Minibinder design against a Bacteroides cyclic nucleotide-binding domain-containing protein

Target sequence: MENGIKKILRDKYGLFEKDIEILLEKFTEFSVPKREIILQEGQTDHYIYFVEKGIVKSTILREGREFIIFFALENDVPLSSPNLTESRQSLYTLEAVDTCILWRISRKDLATSFKDSLNLSNWGRMILQEWLTSSSFYFSSIHWMSKKEQYQYLLKEMPKLIQRLSMRDLSAWLDITPQSLSRIRADMH

Starting binder sequence: SREELIKVLKKFIKDDDDFDELVDALDSGDGYDALEKLFNSTTNPKKAKEFTRALLYLEFFSQ

A model of the two together, with the target as the first chain:
């Protein structure tokens, strides 16, 4: 069986095999059923997660309503706390959108790894940059667009994600009702 | 530079009172904690996203 975290570390992050072999001892694979909570907002955040298969959403709950901040697809790192090496209380809830295969590494082990090598500390900067430049996160800053225009933008820029999301999650991400989203989709011909 | 950081954060943080609170905290070295506190206290999802972006930016440039 191909080790999914080894593939991510080699192919996406360009790490050398020797560093990967050391890091593999620190990673734990686990599966998460559809819609299961991986980490609840406010819980102490001990790990960084990597997605081998599935989608993880980062959410907040305010006044009984769910708001989606970030999506992590295959090879992505879910956003739980916007830092790598401190175990702060998580700002976001991490939830499996579909059944996931994930890998986790403790933030303590990451911190140790970054001290061991400049190449590994650069890997940490790549993760931060990925969060900052994520299309799913960047989209949320385009507030001058109508909701129809936002949906059209998502279809153009992130078609694979849109095809995999439920009406409920897509509506929550656009901050509209499912009924409004259905009308937008019908109106586009 | 600090001036460049403040200029970029002004683009992210739309509410003037929130921005002023952040700038004051930056002067005392508490910027991350101030943003985290603002994030935890807001019920406005647009603000929550703005604070998230600001947190990521601050963390990236501290590296």
């Amino acid at each position: 069986m191909e080790n999914g975290i080894k593939k991510i570390l080699r192919d996406k992050y360009g790490l050398f095999e020797k560093d990967i072999e050391i890091l593999l001892e620190k990673f734990t694979e686990f599966s998460v059923p559809k819609r299961e909570i991986i980490l609840q907002e406010g819980q102490t955040d001990h790990y960084i997660y990597f997605v081998e298969k599935g989608i993880v959403k980062s959410t907040i709950l305010r006044e009984g309503r769910e708001f989606i901040i970030f999506f992590a697809l295959e090879n992505d790192v879910p956003l739980s706390s916007p830092n790598l090496t401190e175990s702060r209380q998580s700002l976001y809830t991490l939830e499996a959108v579909d059944t996931c295969i994930l890998w986790r590494i403790s933030r303590k082990d990451l911190a140790t790894s970054f001290k061991d090598s400049l190449n590994l500390s650069n890997w940490g900067r790549m993760i931060l940059q990925e969060w900052l430049t994520s299309s799913s996160f960047y989209f949320s800053s385009i507030h001058w667009m109508s909701k129809k225009e936002q949906y059209q933008y998502l279809l153009k820029e992130m078609p694979k994600l849109i095809q995999r999301l439920s009406m409920r999650d897509l509506s929550a991400w656009l901050d509209i009702t499912p009924q409004s989203l259905s009308r937008i989709r019908a109106d586009m011909h | 530079s600090r001036e460049e950081l403040i200029k970029v954060l002004k683009k992210f943080i739309k509410d003037d009172d929130d921005f002023d609170e952040l700038v004051d905290a930056l002067d005392s070295g508490d910027g991350y904690d101030a943003l985290e506190k603002l994030f935890n206290s807001t019920t406005n999802p647009k603000k929550a996203k703005e604070f998230t972006r600001a947190l990521l930016y601050l963390e990236f440039f501290s590296q």

All structures here were computed, not measured, so every effect on binding is a prediction.

Round 1. The Thr42→Asp, Phe60→His form of the binder was predicted to grip the target far less tightly than the starting design, which stayed the incumbent. Phe60, in the binder's fourth helix, had rested on the target's helical Arg125, Leu128 and Gln129; the smaller, more polar histidine reached only Leu132. In the binder's loop, Asp42 lost the backbone hydrogen bond that Thr42 had made to the target's Arg62. The pose shifted, and either change may have been responsible.

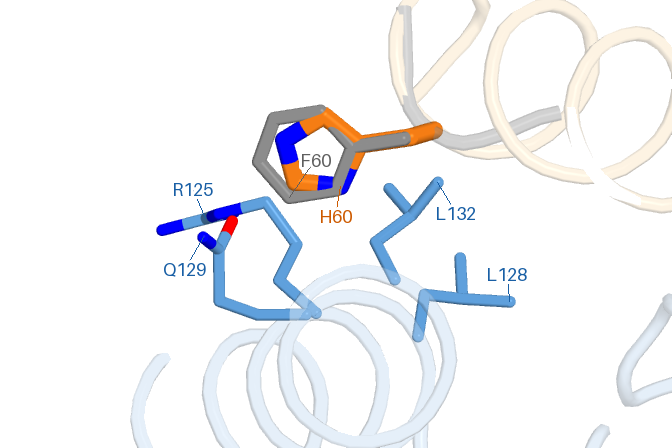
Phe60→His near the target's Arg125, Leu128, Gln129 and Leu132, with the old side chain gray, the new one orange and target residues blue. These views use one predicted model apiece and draw its polar contacts as dashes; only those that persist from model to model count as bonds in the text.

Round 2. Modelled engagement of the target by the Asp33→Glu, Phe39→Ile, Ala48→Trp variant waned sharply, and no reliable placement emerged. In the binder's third helix, Asp33 had formed a salt bridge with the target's Arg88, and Phe39 had covered its Ile60, Leu91 and Tyr92. Isoleucine may have fitted that patch poorly, or tryptophan may have crowded the spot where Ala48 had just brushed the target's Ile60.

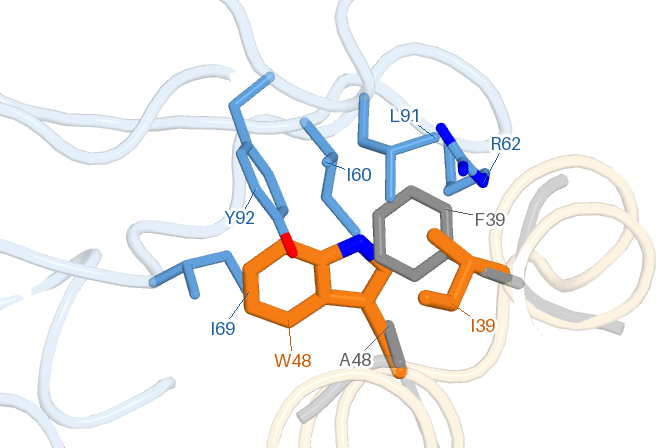
Phe39→Ile and Ala48→Trp, overlaid on the earlier pose, with the target's Ile60, Arg62, Ile69, Leu91 and Tyr92.

Round 3. For the Pro45→Leu, Lys49→Arg, Leu56→His variant, the predicted strength of binding shrank greatly. The binder's Leu56 had sat in a hydrophobic pocket formed by the target's Leu79, Pro82, Trp131, Leu132 and Phe137. Histidine kept only the first two and hydrogen-bonded to Ser135, probably a poor exchange for nonpolar burial. Leu45 added the target's Arg62 to its contact with Phe67, while Arg49 moved from the target's Ile69 to Phe67.

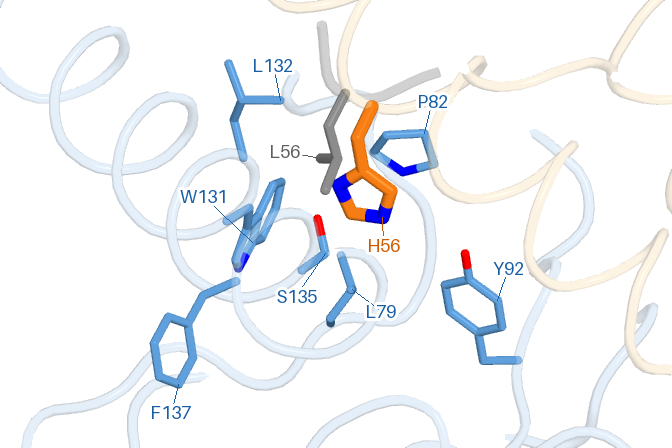
Leu56→His among the target's Leu79, Pro82, Trp131, Leu132, Ser135 and Phe137.

Round 4. The Lys46→Arg, Thr52→Ser mutant looked like a step backward in predicted binding. Ser52, in the binder's fourth helix, kept the hydrogen bond to the target's Tyr92 but no longer packed against that ring or Phe137, suggesting that threonine's methyl group mattered. However, Arg46 also gave up the lysine's contact with the target's His143, and the pose moved, so the cause was not isolated.

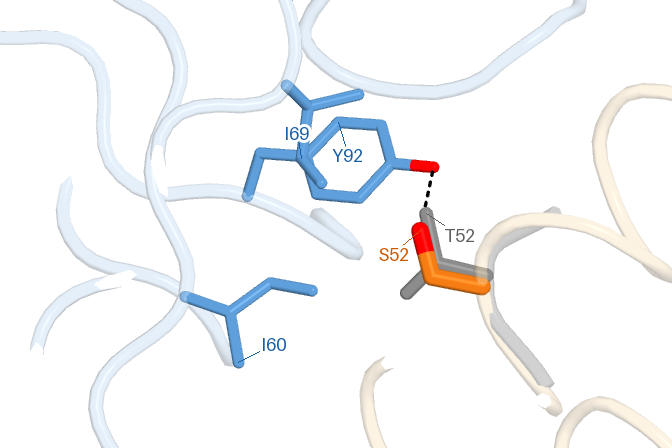
Thr52→Ser beside the target's Ile60, Ile69 and Tyr92, with the old binder superimposed on the new pose.

Round 5. Computed binding after Glu36→Asn and Leu56→Ile was much worse than that of the incumbent, and the model could not settle on a complex. Glu36, in the binder's third helix, had paired with the target's Arg88 and leaned on Leu91. Asparagine, shorter and neutral, could not supply that salt bridge. Isoleucine kept position 56 hydrophobic while changing its shape, so the lost charge seemed the likelier cause.

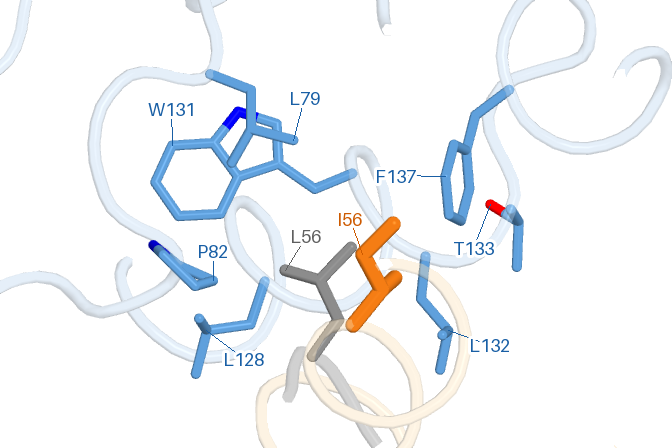
Leu56→Ile, overlaid on the earlier pose, with the target's Leu79, Pro82, Leu128, Trp131, Leu132 and Phe137.

Round 6. With Glu36→Asn, Thr52→Arg and Leu55→Ala in place, the binder was expected to bind far worse, and its position was uncertain. Besides removing the same acid, these changes put a long, charged side chain where threonine had fitted against the target's Tyr92 and trimmed away the leucine that had touched its Pro82. Any of the three could have hurt.

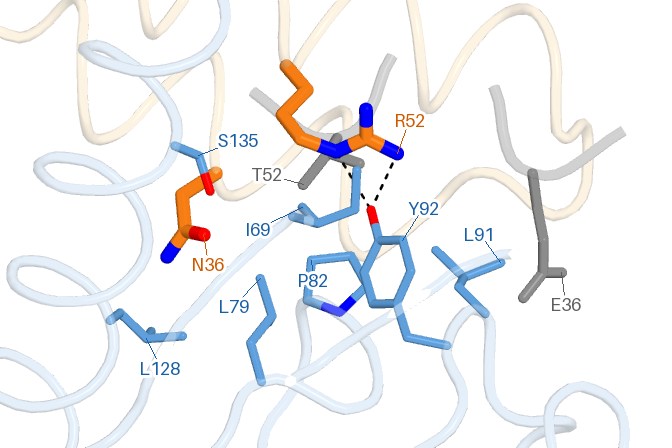
Thr52→Arg and Glu36→Asn with the target's Ile69, Pro82, Leu91 and Tyr92.

Round 7. The Arg53→Thr, Leu56→Met form was predicted to grip the target about as tightly as the incumbent and was not kept. Met56 held on to the target's Leu79, Trp131 and Leu132, trading Pro82 and Phe137 for Ser135. The binder's Arg53 had only grazed the target, whereas Thr53 hydrogen-bonded to Ser135 and touched Phe139. The pocket apparently tolerated another sizeable nonpolar side chain, though the threonine may have offset a loss.

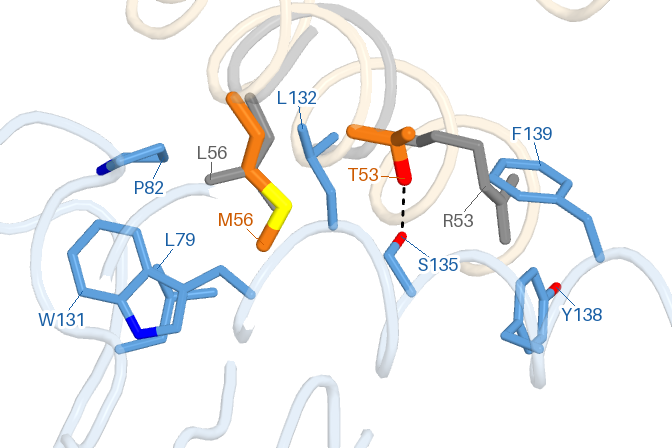
Leu56→Met and Arg53→Thr with the target's Leu79, Trp131, Leu132, Ser135 and Phe139.

Round 8. Predicted engagement by the Leu55→Asn, Leu56→Ala, Gln63→Glu variant fell steeply, leaving no dependable pose. Alanine was presumably too small to fill the pocket, and asparagine made the neighboring contact with the target's Pro82 polar. The binder's terminal Gln63 had lain against the target's Arg125 and Leu128; an acid there might have complemented the arginine, but any benefit was hidden.

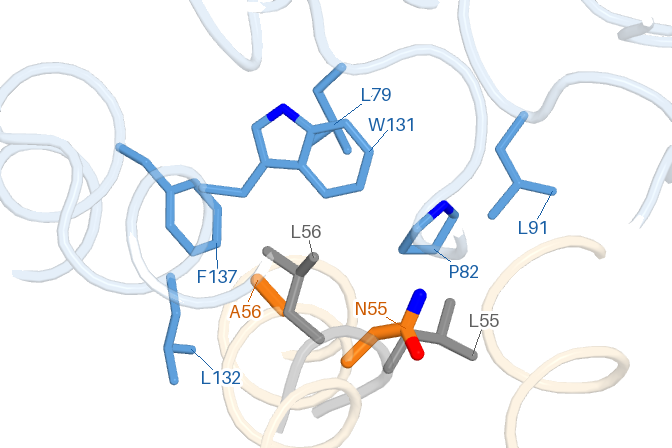
Leu56→Ala and Leu55→Asn, overlaid on the earlier pose, with the target's Leu79, Pro82, Leu91, Trp131 and Leu132.

Round 9. For the Tyr32→Glu, Phe39→Tyr, Glu59→Asp variant, computed binding strength dropped a long way, and no convincing complex formed. The binder's Tyr32 had tied down a target loop, hydrogen-bonding to Asn83 and the Pro82 backbone while lying against Arg88. Glutamate lacked both its ring and its hydrogen-bond donor. Tyr39 also brought a hydroxyl to a largely nonpolar patch, and Asp59 shortened a side chain that had reached the target's Asn83 and Leu128.

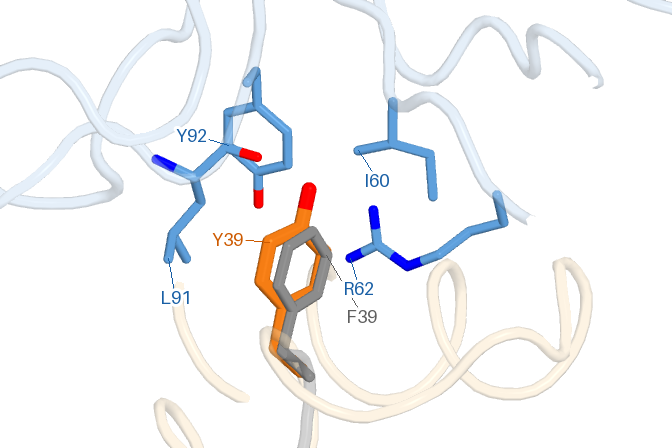
Phe39→Tyr, overlaid on the earlier pose, with the target's Ile60, Arg62, Leu91 and Tyr92.

Round 10. The Tyr32→Lys, Phe39→Tyr, Phe60→Ser mutant looked like a large step backward in the predictions, again without a trustworthy pose. Lysine would have set a positive charge beside the target's Arg88, and serine offered little surface to its Leu128. Both variants carrying Tyr39 had also lost Tyr32, so the added hydroxyl could not be judged alone.

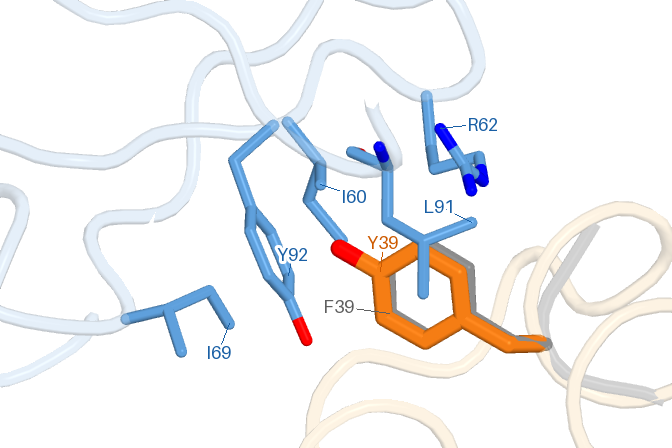
Phe39→Tyr, overlaid on the earlier pose, with the target's Ile60, Arg62, Ile69, Leu91 and Tyr92.

Round 11. Modelled binding after Asn40→Lys and Phe60→Trp was better than that of the incumbent, and both changes were carried forward. The contacts did not explain the gain. Lys40, in the binder's third helix, only skimmed the target's Arg62, Gln89 and Leu91, much like the asparagine, and Trp60 lay more loosely over the target helix than phenylalanine had. Set beside histidine and serine, the result hinted that position 60 suited a large hydrophobic ring, although Lys40 may have contributed.

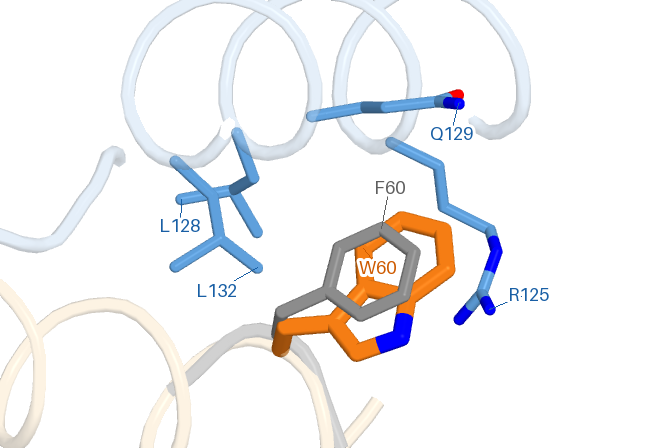
Phe60→Trp beside the target's Arg125, Leu128, Gln129 and Leu132.

Round 12. With Asp33→Tyr and Thr42→Gln in place, the binder was expected to bind worse than the new incumbent. Tyr33 found no lasting contact, and the target's Arg88 lost its salt bridges to both positions 33 and 36 of the binder. Gln42 kept the backbone hydrogen bond to the target's Arg62, though Phe39 lost its own. New hydrogen bonds to the target's Ser141 and His143 apparently did not make up for these losses.

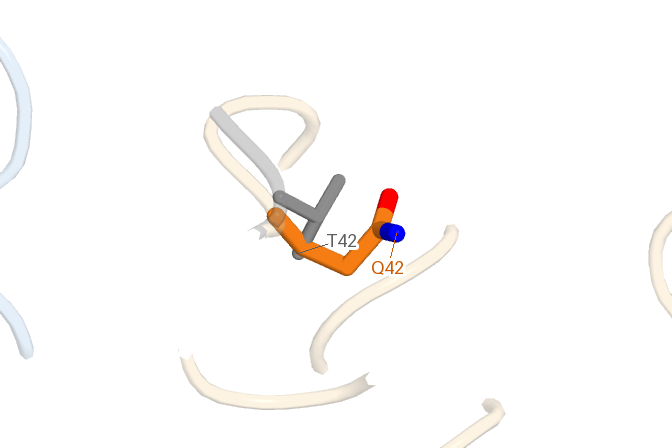
Thr42→Gln, with no target residue near enough to be drawn.

Round 13. The Phe39→His, Thr42→Tyr, Gln63→Ile form was predicted to hold the target much less tightly. His39 hydrogen-bonded to the target's Tyr92 and still touched Leu91, but let go of Ile60. Neither it nor Tyr42 kept a backbone hydrogen bond to the target's Arg62. Ile63 spread from the target's Leu128 onto Leu84, Phe114, Ser121 and Arg125, so extra packing at the binder's tip seemed unable to compensate for a loosened hold near Arg62.

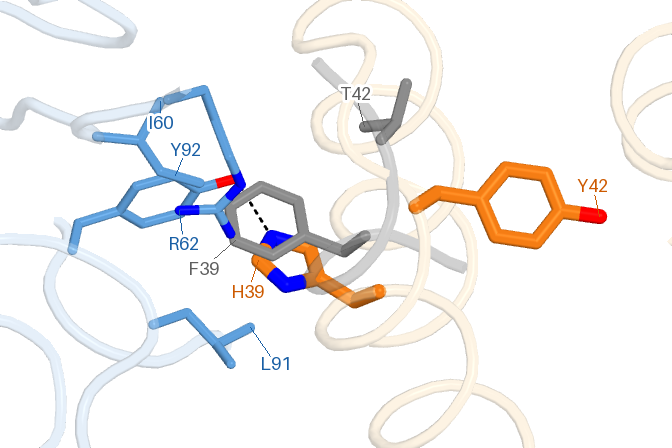
Phe39→His and Thr42→Tyr with the target's Ile60, Arg62, Leu91 and Tyr92.

Round 14. Computed engagement by the Ala48→Leu, Leu56→Ile, Glu59→Ala variant intensified, and it became the incumbent. All three changes lay in the binder's fourth helix. Leu48 settled onto the target's Ile60 and Arg62, bridging a gap that alanine had left. Ile56 kept the leucine's pocket contacts and added the target's Leu128, while Ala59 removed a charge beside that residue and exchanged Asn83 for Pro82. A better nonpolar fit was the likely reason, with the credit undivided. The result also pointed toward Glu36→Asn as the problem in round 5.

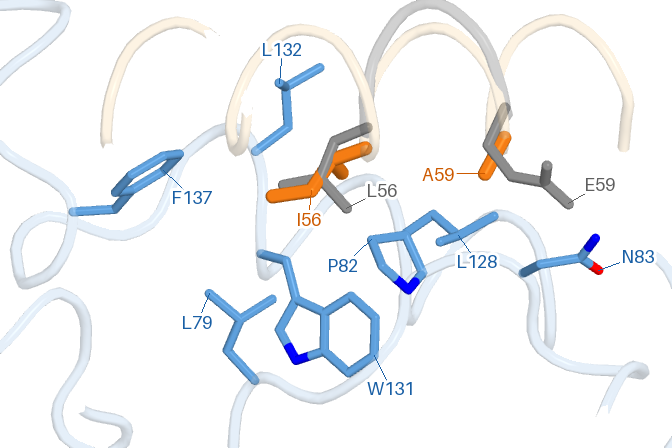
Leu56→Ile and Glu59→Ala with the target's Leu79, Pro82, Asn83, Leu128, Trp131 and Leu132.

Round 15. For the Phe39→Leu, Lys49→Val variant, the predicted strength of binding stayed about level, and the incumbent remained. Leu39 gave up the target's Ile60 and Tyr92 but kept Leu91 and the backbone hydrogen bond to Arg62. Val49 stayed on the target's Ile69, swapping Phe139 for Phe137 and Ser141. The binder thus appeared able to do without the ring at 39, perhaps because Leu48 now also covered the target's Ile60.

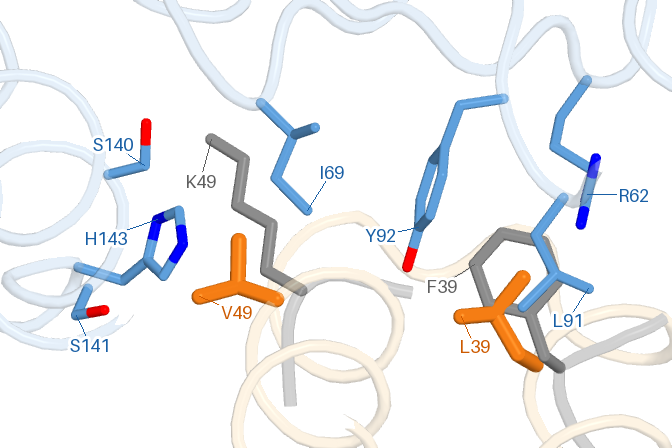
Lys49→Val and Phe39→Leu with the target's Arg62, Ile69, Leu91, Tyr92 and Ser141.

Round 16. The Glu36→Gln, Arg53→Leu, Leu55→Val mutant looked like a setback for predicted binding. Gln36, close to glutamate in size but uncharged, stayed on the target's Leu91 and lost Arg88. The binder's Tyr32 also came away from the target's Pro82 and Asn83. Leu53 moved from the target's Phe137 to Ser135, Ser136 and Phe139, and Val55 firmed up contacts with its Pro82 and Leu91. The missing salt bridge probably outweighed that packing, in keeping with both Asn36 variants.

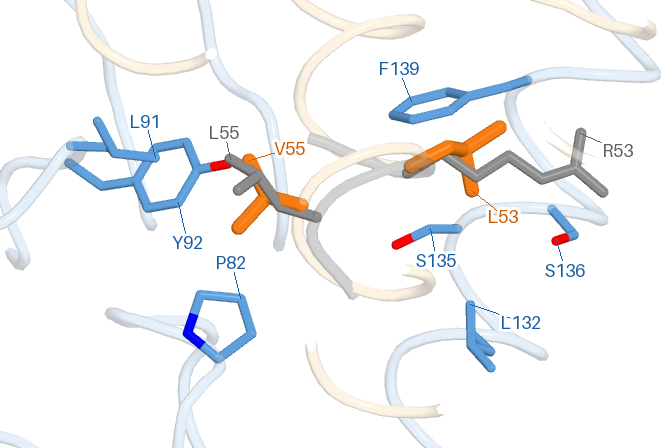
Arg53→Leu and Leu55→Val with the target's Pro82, Leu91, Ser135, Ser136 and Phe139.

The best design overall came from round 14 and carried Asn40→Lys, Ala48→Leu, Leu56→Ile, Glu59→Ala and Phe60→Trp. It was predicted to bind better than the starting design, through a confidently modelled interface.

Final binder sequence: SREELIKVLKKFIKDDDDFDELVDALDSGDGYDALEKLFKSTTNPKKLKEFTRALIYLAWFSQ

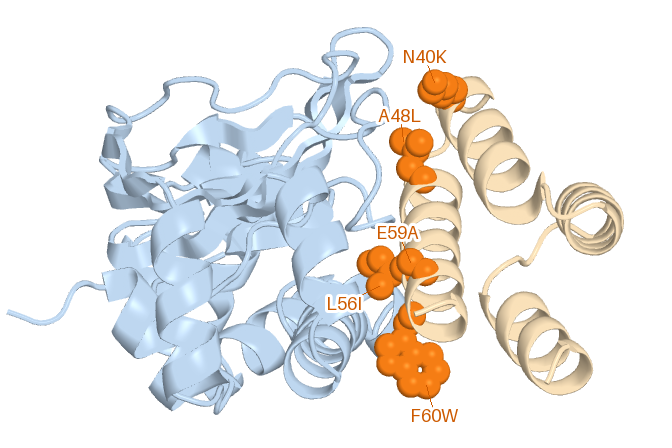
The whole final complex, with the target pale blue, the binder pale orange and side chains that differ from the start as orange spheres.

Along the binder's fourth helix, the predictions favored nonpolar packing. Position 56 suited isoleucine, leucine or methionine in the pocket lined by the target's Leu79, Trp131 and Leu132, rather than histidine or alanine. They also favored leucine at 48 against the target's Ile60 and Arg62, alanine at 59, and threonine at 52 to both touch and hydrogen-bond to its Tyr92. A large ring suited position 60, and in the final model Trp60 packed against the target's Arg125, Leu128 and Gln129, hydrogen-bonding to the last.

In the third helix and the following loop, the predictions favored Asp33 and Glu36 facing the target's Arg88, Tyr32 against its Pro82 and Asn83, phenylalanine or leucine at 39 over its Leu91, and backbone hydrogen bonds from positions 39 and 42 to its Arg62. They argued against neutralizing the acids, putting a charge at 32, making 39 or 56 polar, or shrinking 60. Every round combined changes, so these preferences remained inferences.